Client: Which surface of the target does this binder cover? The target is a DUF2158 domain-containing protein from Pragia fontium, and the binder is an 84-residue minibinder.

Target: MRYMNNDEIMLGDQVSLSGGMTGVVVCCFENRLFVPAEFKMEDWKDYTEGVMVKSPQAGLIYYPHQSVDIVLINRELDV

Starting binder: NKEERLEKLEELKEVLKKLEEMIEEAEKNDDKPFAYILKTFKENVEEFYKEVAKEEEIDESQVALFEGLMKVFRQLVREYEKKQ

The two are predicted to dock like this:
């Protein structure tokens, strides 16, 4: 899945959301990538597209498709 | 902002009531992923309710957050209705 600027959404991305909310990308379902200990991927096997964002303001937010609401704030660089 | 605070608190109560209904239905249908999403959202709305209730007035940042939470809520309701 991609941001509106065509960059790929990556696990661990820090994002802004509507209403001043923020979050972190904790799952990329198409790639079957997730933050360990937060997810049992067997429970989410029917989720094949989109991303999950964990927000301190809203909890878990599932985005099945590209959304104008998700904007990249920060991405961790390779060490 | 006193009158707006009371209106938002009433809207949040209705949101929480609907979320309880949706969680109960998701669990009845053994839809564990959706029930989990709904539960995390409900917990955050409850926390926001408490924060708004602490003061006599609601500020601009809380109004913005309310609108953001309502956008997520409407998305959850649409998903719930697809499952019906």

Consultant: A largely hydrophobic face of strands, with a neighbouring helix and loops. Binder helix 2 lies over the target's Trp44, Tyr47, Met52 and the stretch from Gln57 to Leu60. Helix 3 covers the target's Gly19, Met21, Ile61, Tyr62 and Asp69. All structures and binding changes here are computed predictions, not observations.

Client: Taking the starting binder as the current lead, does Pro33Tyr + Ile37Val undermine what it does well?

Consultant: Yes, predicted binding falls sharply. Tyr33 hydrogen-bonds to the target's Asp43 but gives up proline's contact with Tyr47, and the shorter Val37 no longer reaches the target's Met52. Binder Thr40 also loses its hold on the target's Leu60, suggesting that helix 2 sits less well.

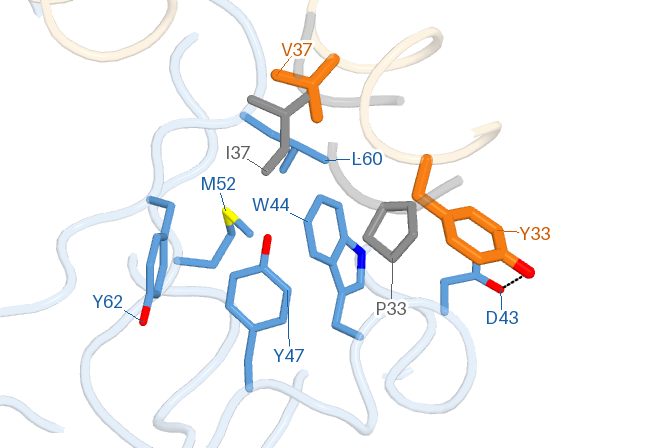
Pro33Tyr + Ile37Val near target Asp43, Trp44, Tyr47 and Met52, with old side chains gray, new ones orange and target residues blue. Here and below, any dashes link polar atoms that lie close in one sampled model; the description keeps to bonds found in a majority of the models.

Client: Tell me whether Ala64Gln + Val72Met leaves binding better or worse.

Consultant: Worse, by prediction. Gln64 only grazes the target's Gly19, where alanine rested. Met72 keeps the target's Ile61 and adds Met21, but binder Gln75 loses its hydrogen bond to the target's Tyr62 backbone. The longer side chains may fit helix 3 less neatly.

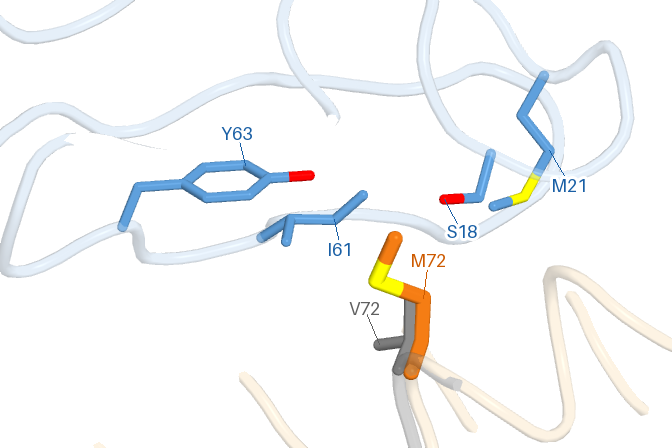
Val72Met beside target Met21 and Ile61.

Client: Could you say whether Asn44Met + Gly68Val + Gln75Phe is favourable?

Consultant: It is predicted to be highly unfavourable, and the mutant has no reliable placement on the target. In the current lead, Asn44 touches the target's Gln57 and Ala58, Gly68 skims Ser18, Gly19 and Met21, and Gln75 bonds to the Tyr62 backbone. Crowding from three greasier side chains is possible, but there are no trustworthy new contacts to judge by.

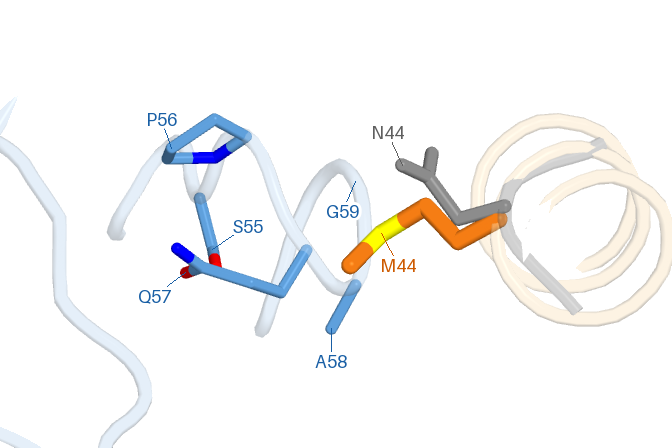
Asn44Met, laid onto the current lead's pose, near target Gln57 and Ala58.

Client: Suppose Phe41Asn + Ala64Leu + Leu65Ile goes in. What happens to binding?

Consultant: Predicted binding stays about level. Asn41 trades phenylalanine's packing against the target's Ala58 for a hydrogen bond to its backbone. Leu64 and Ile65 preserve the contacts with the target's Gly19, Met21 and Gln57. The aromatic ring therefore looks dispensable.

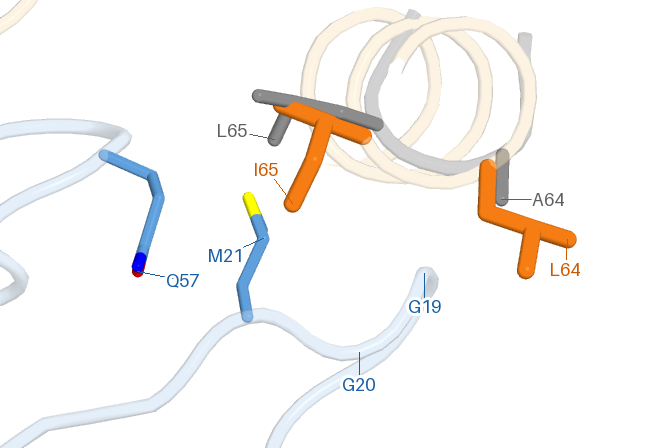
Leu65Ile and Ala64Leu beside target Gly19, Met21 and Gln57.

Client: Does Thr40Ser + Asn44His + Gly68Ser hurt binding?

Consultant: No, it is essentially unchanged in the prediction. Ser40 keeps threonine's hydrogen bond to the target's Leu60 backbone, His44 spreads across target Pro56 to Gly59, and Ser68 bonds to target Ser18 and Gly19. However, binder Ala64 and Leu65 lose contacts with Gly19, and binder Leu69 leaves Met21. Gains and losses may cancel.

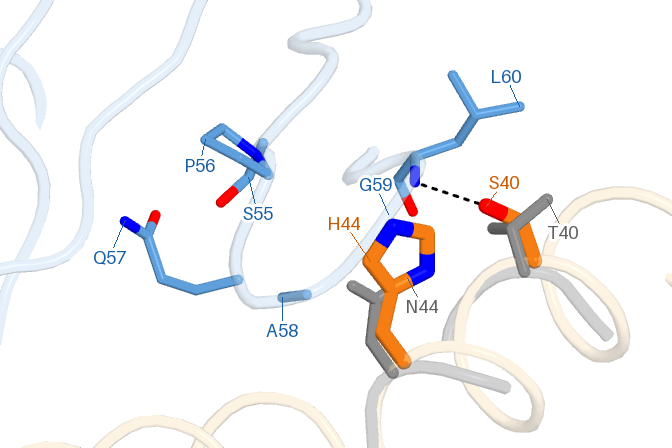
Asn44His and Thr40Ser along the target from Pro56 to Leu60.

Client: Does Tyr36Phe + Ala64Val + Leu69Ile undermine the current lead?

Consultant: Yes, the expected binding is weaker. Phe36 and Val64 keep their predecessors' partners. Ile69 hardly reaches the target, whereas leucine nestled against its Met21 and Ala58, and binder Leu65 loses its backbone bond to the target's Gly19. Isoleucine branches nearer the backbone, which may be the wrong shape here.

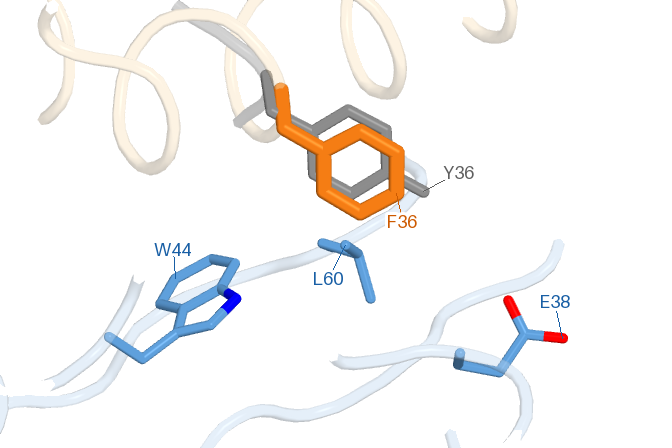
Tyr36Phe next to target Trp44 and Leu60.

Client: Is binding better or worse with Tyr36Met + Leu69Phe?

Consultant: Worse, as modelled. Met36 keeps the target's Leu60 but loses Trp44. Phe69 touches the target's Gln57 and Ala58 but leaves Met21, and binder Gln75 loses its hydrogen bond. Both new side chains are hydrophobic, so that property alone seems insufficient.

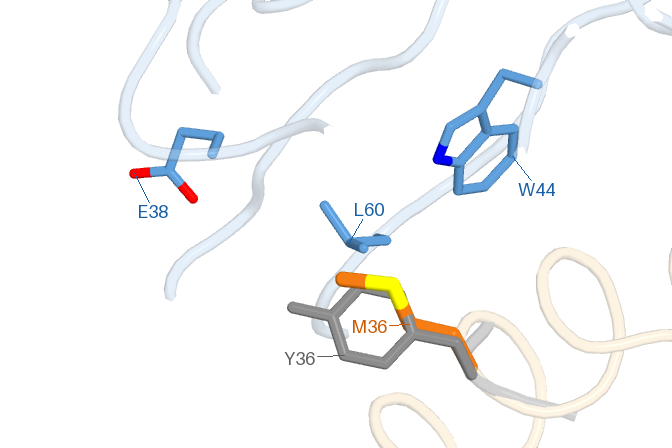
Tyr36Met near target Trp44 and Leu60.

Client: Is Phe41Ile + Leu65Phe + Leu69Thr a favourable change?

Consultant: No, the prediction is far poorer, with no dependable binding arrangement. The three original side chains together cover the target's Met21, Gln57 and Ala58. Reshaping them all may dismantle that cluster, though no single replacement can be blamed.

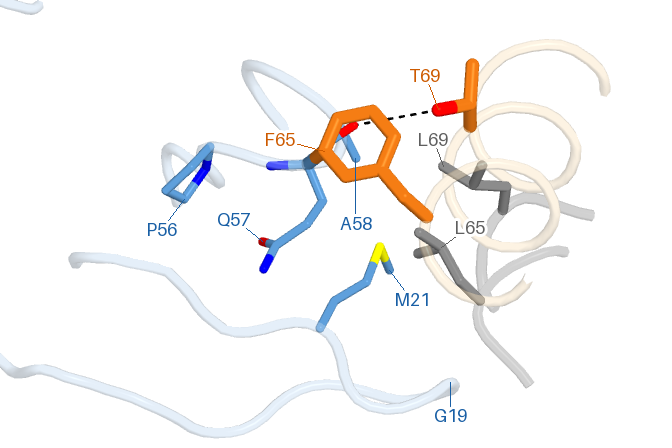
Leu65Phe and Leu69Thr near target Met21, Gln57 and Ala58.

Client: What happens to binding with Tyr36Phe + Gln75Val?

Consultant: It is predicted to decrease. Val75 touches the target's Pro64, but its side chain cannot make glutamine's hydrogen bond to Tyr62. Phe36 loses the target's Trp44 this time, and binder Thr40 packs less against the target's Leu60. A new contact from binder Ile37 to target Tyr47 apparently does not compensate.

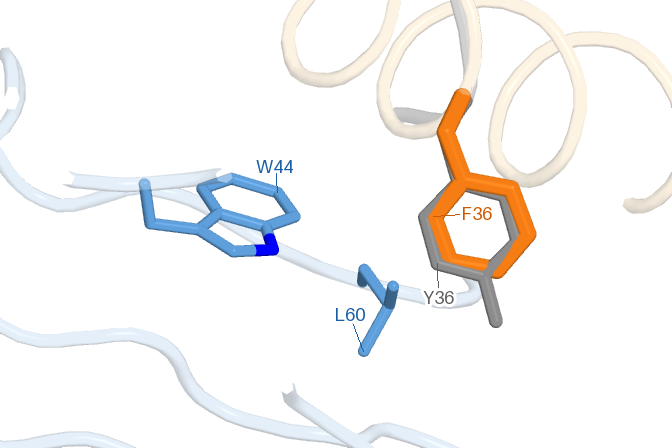
Tyr36Phe with target Trp44 and Leu60.

Client: Does Tyr36Arg + Phe41Gln + Asn44Gly hurt binding?

Consultant: No, computed binding is much the same. Arg36 leaves the target's Trp44, but bonds to the Glu38 backbone and lies against Phe39 and Leu60. Arginine suits such a spot, having a greasy stem and a polar tip. That may offset Gln41 and Gly44 making only faint contact, and binder Gln75 losing its bond.

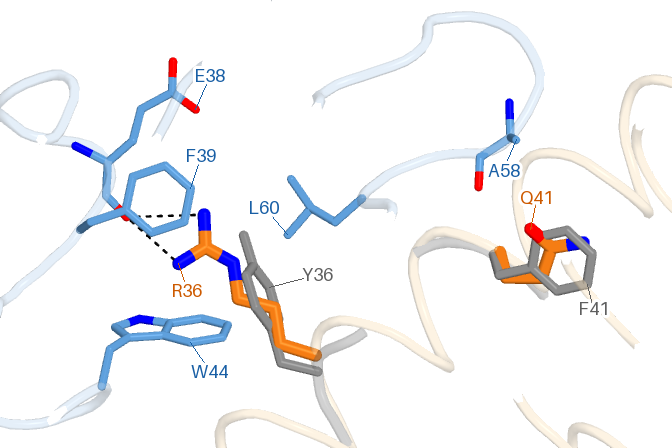
Tyr36Arg and Phe41Gln near target Glu38, Phe39, Ala58 and Leu60.

Client: Does Ile37Val + Phe41Met + Gly68Ser undermine the current lead?

Consultant: Yes, severely, according to the prediction. Met41 keeps the target's Ala58, and Ser68 again bonds to Ser18 and Gly19 while binder Leu65 loses its backbone bond. Val37 again misses the target's Met52, and binder Pro33 and Tyr36 lose target Tyr47 and Trp44, respectively. Ser68 was tolerated in other company, so I suspect the valine.

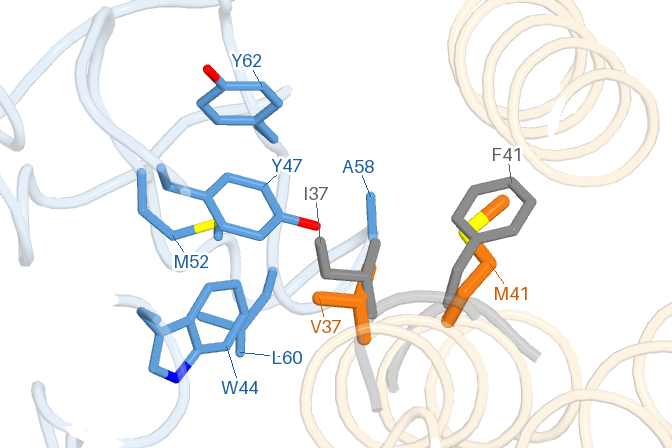
Ile37Val and Phe41Met near target Trp44, Met52 and Ala58.

Client: Tell me whether Gly68Val + Leu69Met binds better or worse.

Consultant: Much worse, in the model. Val68 presses on the target's Ser18 and Met21, which glycine only skimmed, while Met69 loses leucine's packing on Met21 and Ala58. Binder Leu65 and Gln75 both lose their hydrogen bonds. Valine may be wedging helix 3 away.

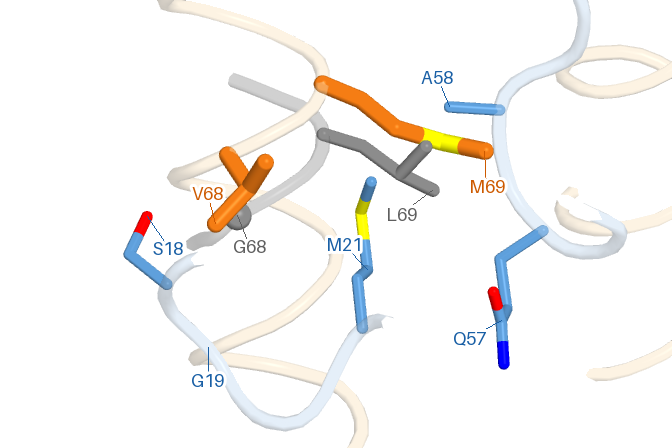
Gly68Val + Leu69Met near target Ser18, Met21 and Ala58.

Client: Could you say whether Asn44Gly + Glu79Gln is favourable?

Consultant: Yes, it is predicted to be favourable, and this mutant becomes the current lead. Glu79 had no stable partner, but Gln79 takes over the bond to the target's Tyr62 backbone from binder Gln75. Unlike glutamate, its amide can donate a hydrogen bond. Gly44 gives up most of asparagine's contact, while binder Ile37 gains target Tyr47 and binder Lys71 packs against target Asp69. The credit cannot be divided between the two replacements.

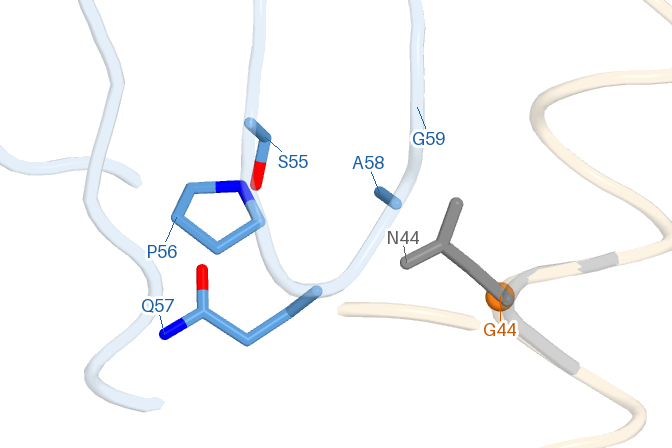
Asn44Gly opposite target Gln57 and Ala58.

Client: Suppose Leu69Trp + Gln79Val is added to that. What happens?

Consultant: Predicted binding drops steeply. Val79 forfeits the bond to the target's Tyr62, although binder Gln75 resumes it. Trp69 touches the target's Gln57 and Ala58 but not Met21, which binder Leu65 also loses. Helix 2 sheds contacts too, so the large ring may disturb the whole fit.

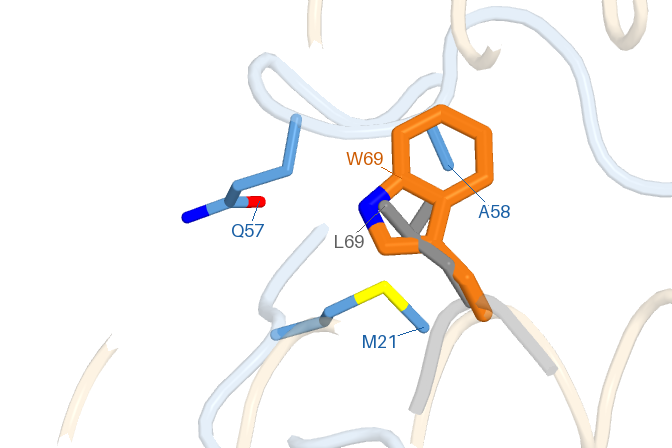
Leu69Trp near target Met21, Gln57 and Ala58.

Client: Does Asn29Lys + Tyr36Arg + Phe41Asn hurt binding?

Consultant: No, it is predicted to help, and all three are carried forward in the current lead. Arg36 trades the target's Trp44 for Phe39 and a bond to the Glu38 backbone. Asn41 bonds to the target's Ala58 backbone, where phenylalanine only packed. Binder Ile37 gains target Leu60, and binder Val72 gains Ala58. Position 29 has no lasting contact either way. Arg36 and Asn41 each appeared in a neutral mutant, so the benefit may depend on the combination.

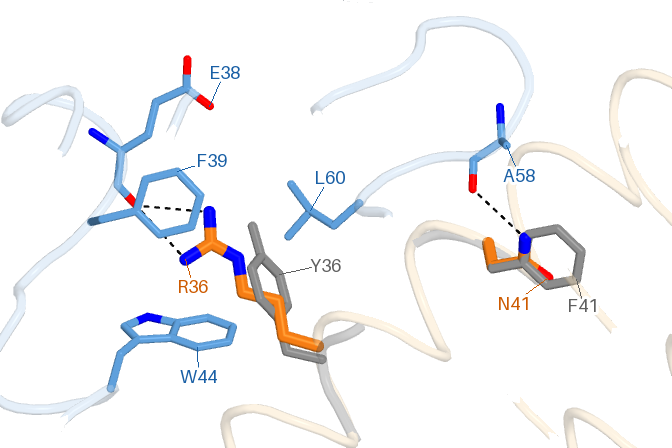
Tyr36Arg and Phe41Asn beside target Glu38, Phe39, Ala58 and Leu60.

Client: Does Pro33Leu + Ile37Val + Thr40Glu undermine that design?

Consultant: Yes, the predicted loss is large. Leu33 exchanges the target's Tyr47 for Asp43. Val37 keeps only the target's Leu60, losing Trp44, Tyr47 and Met52. Glu40 lacks threonine's hydrogen bond to the Leu60 backbone, and binder Arg36 ends up near the target's Lys54, a like charge.

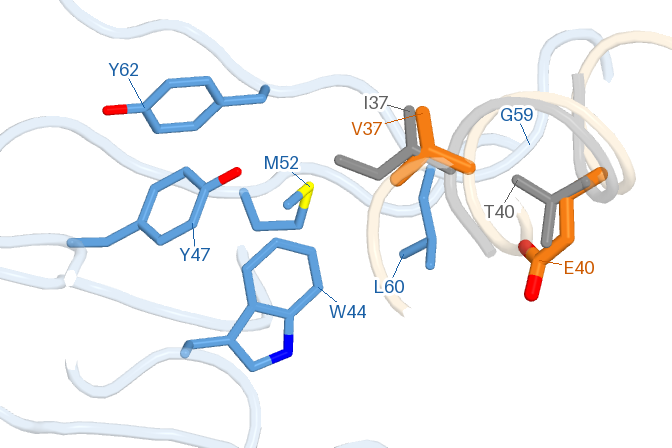
Ile37Val and Thr40Glu near target Trp44, Tyr47, Met52 and Leu60.

Client: Is binding better or worse with Lys17Ala + Ala64Asn + Glu67Asn?

Consultant: Neither; predicted binding looks about equal, so the current lead stays. Binder positions 17 and 67 have no persistent target contact before or after, and Asn64 rests on the target's Gly19 as alanine did.

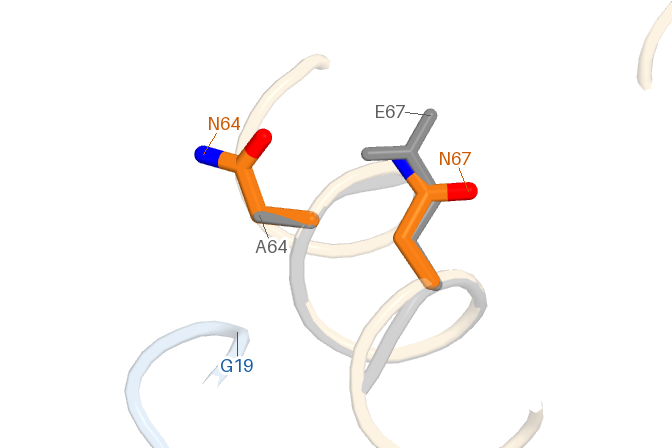
Ala64Asn and Glu67Asn, shown with target Gly19.

Client: Is Pro33Glu + Lys71Gln + Lys83Arg favourable?

Consultant: No, it is strongly unfavourable in the prediction, and the binder sits differently. Glu33 loses proline's contacts with the target's Trp44 and Tyr47. Neutral Gln71 gives up the salt bridge to the target's Asp69 and touches Tyr62 instead. Arg83 loses lysine's faint contact with Tyr47. Removing anchors from both helices may explain the shift.

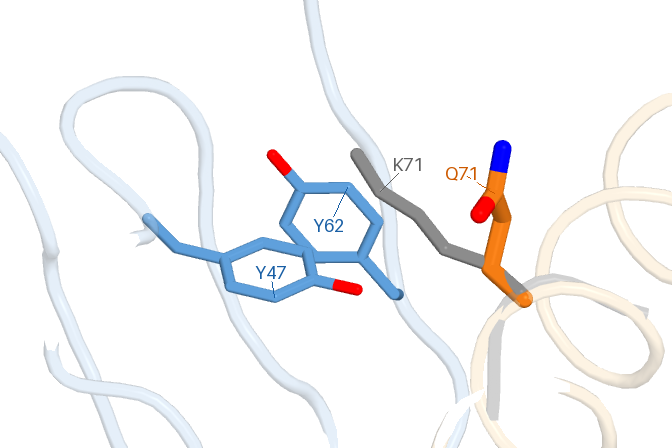
Lys71Gln with target Tyr47 and Tyr62, the old binder laid onto the new pose.

Client: Which design is best overall?

Consultant: The one carrying Asn29Lys + Tyr36Arg + Phe41Asn + Asn44Gly + Glu79Gln. It is predicted to bind better than the start, with a confidently modelled interface.

Final binder: NKEERLEKLEELKEVLKKLEEMIEEAEKKDDKPFARILKTNKEGVEEFYKEVAKEEEIDESQVALFEGLMKVFRQLVRQYEKKQ

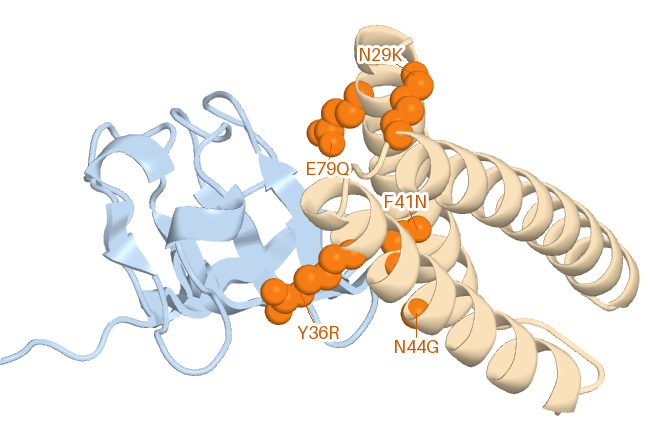
The final complex, with the target pale blue, the binder pale orange and the side chains that differ from the start as orange spheres.

Client: What does this target want from a binder?

Consultant: The predictions favour closely fitted hydrophobic side chains: binder Pro33 and Ile37 over the target's Trp44, Tyr47 and Met52, and binder Leu65, Leu69 and Val72 over its Met21, Ala58 and Ile61. Every mutant replacing Pro33, Ile37 or Leu69 fares worse, though always with other replacements alongside.

They also favour polar side chains that reach the target's backbone: Arg36 to Glu38, a small hydroxyl residue at 40 to Leu60, Asn41 to Ala58 and Gln79 to Tyr62. Binder Lys71 supplies a positive partner for the target's Asp69. Binder positions 44 and 64 look more forgiving, while 68 seems best kept small.

They argue against shortening Ile37, reshaping Leu69, or putting valine at 68 or glutamate at 33 or 40. A new contact seems worth little if it unseats the packing around it.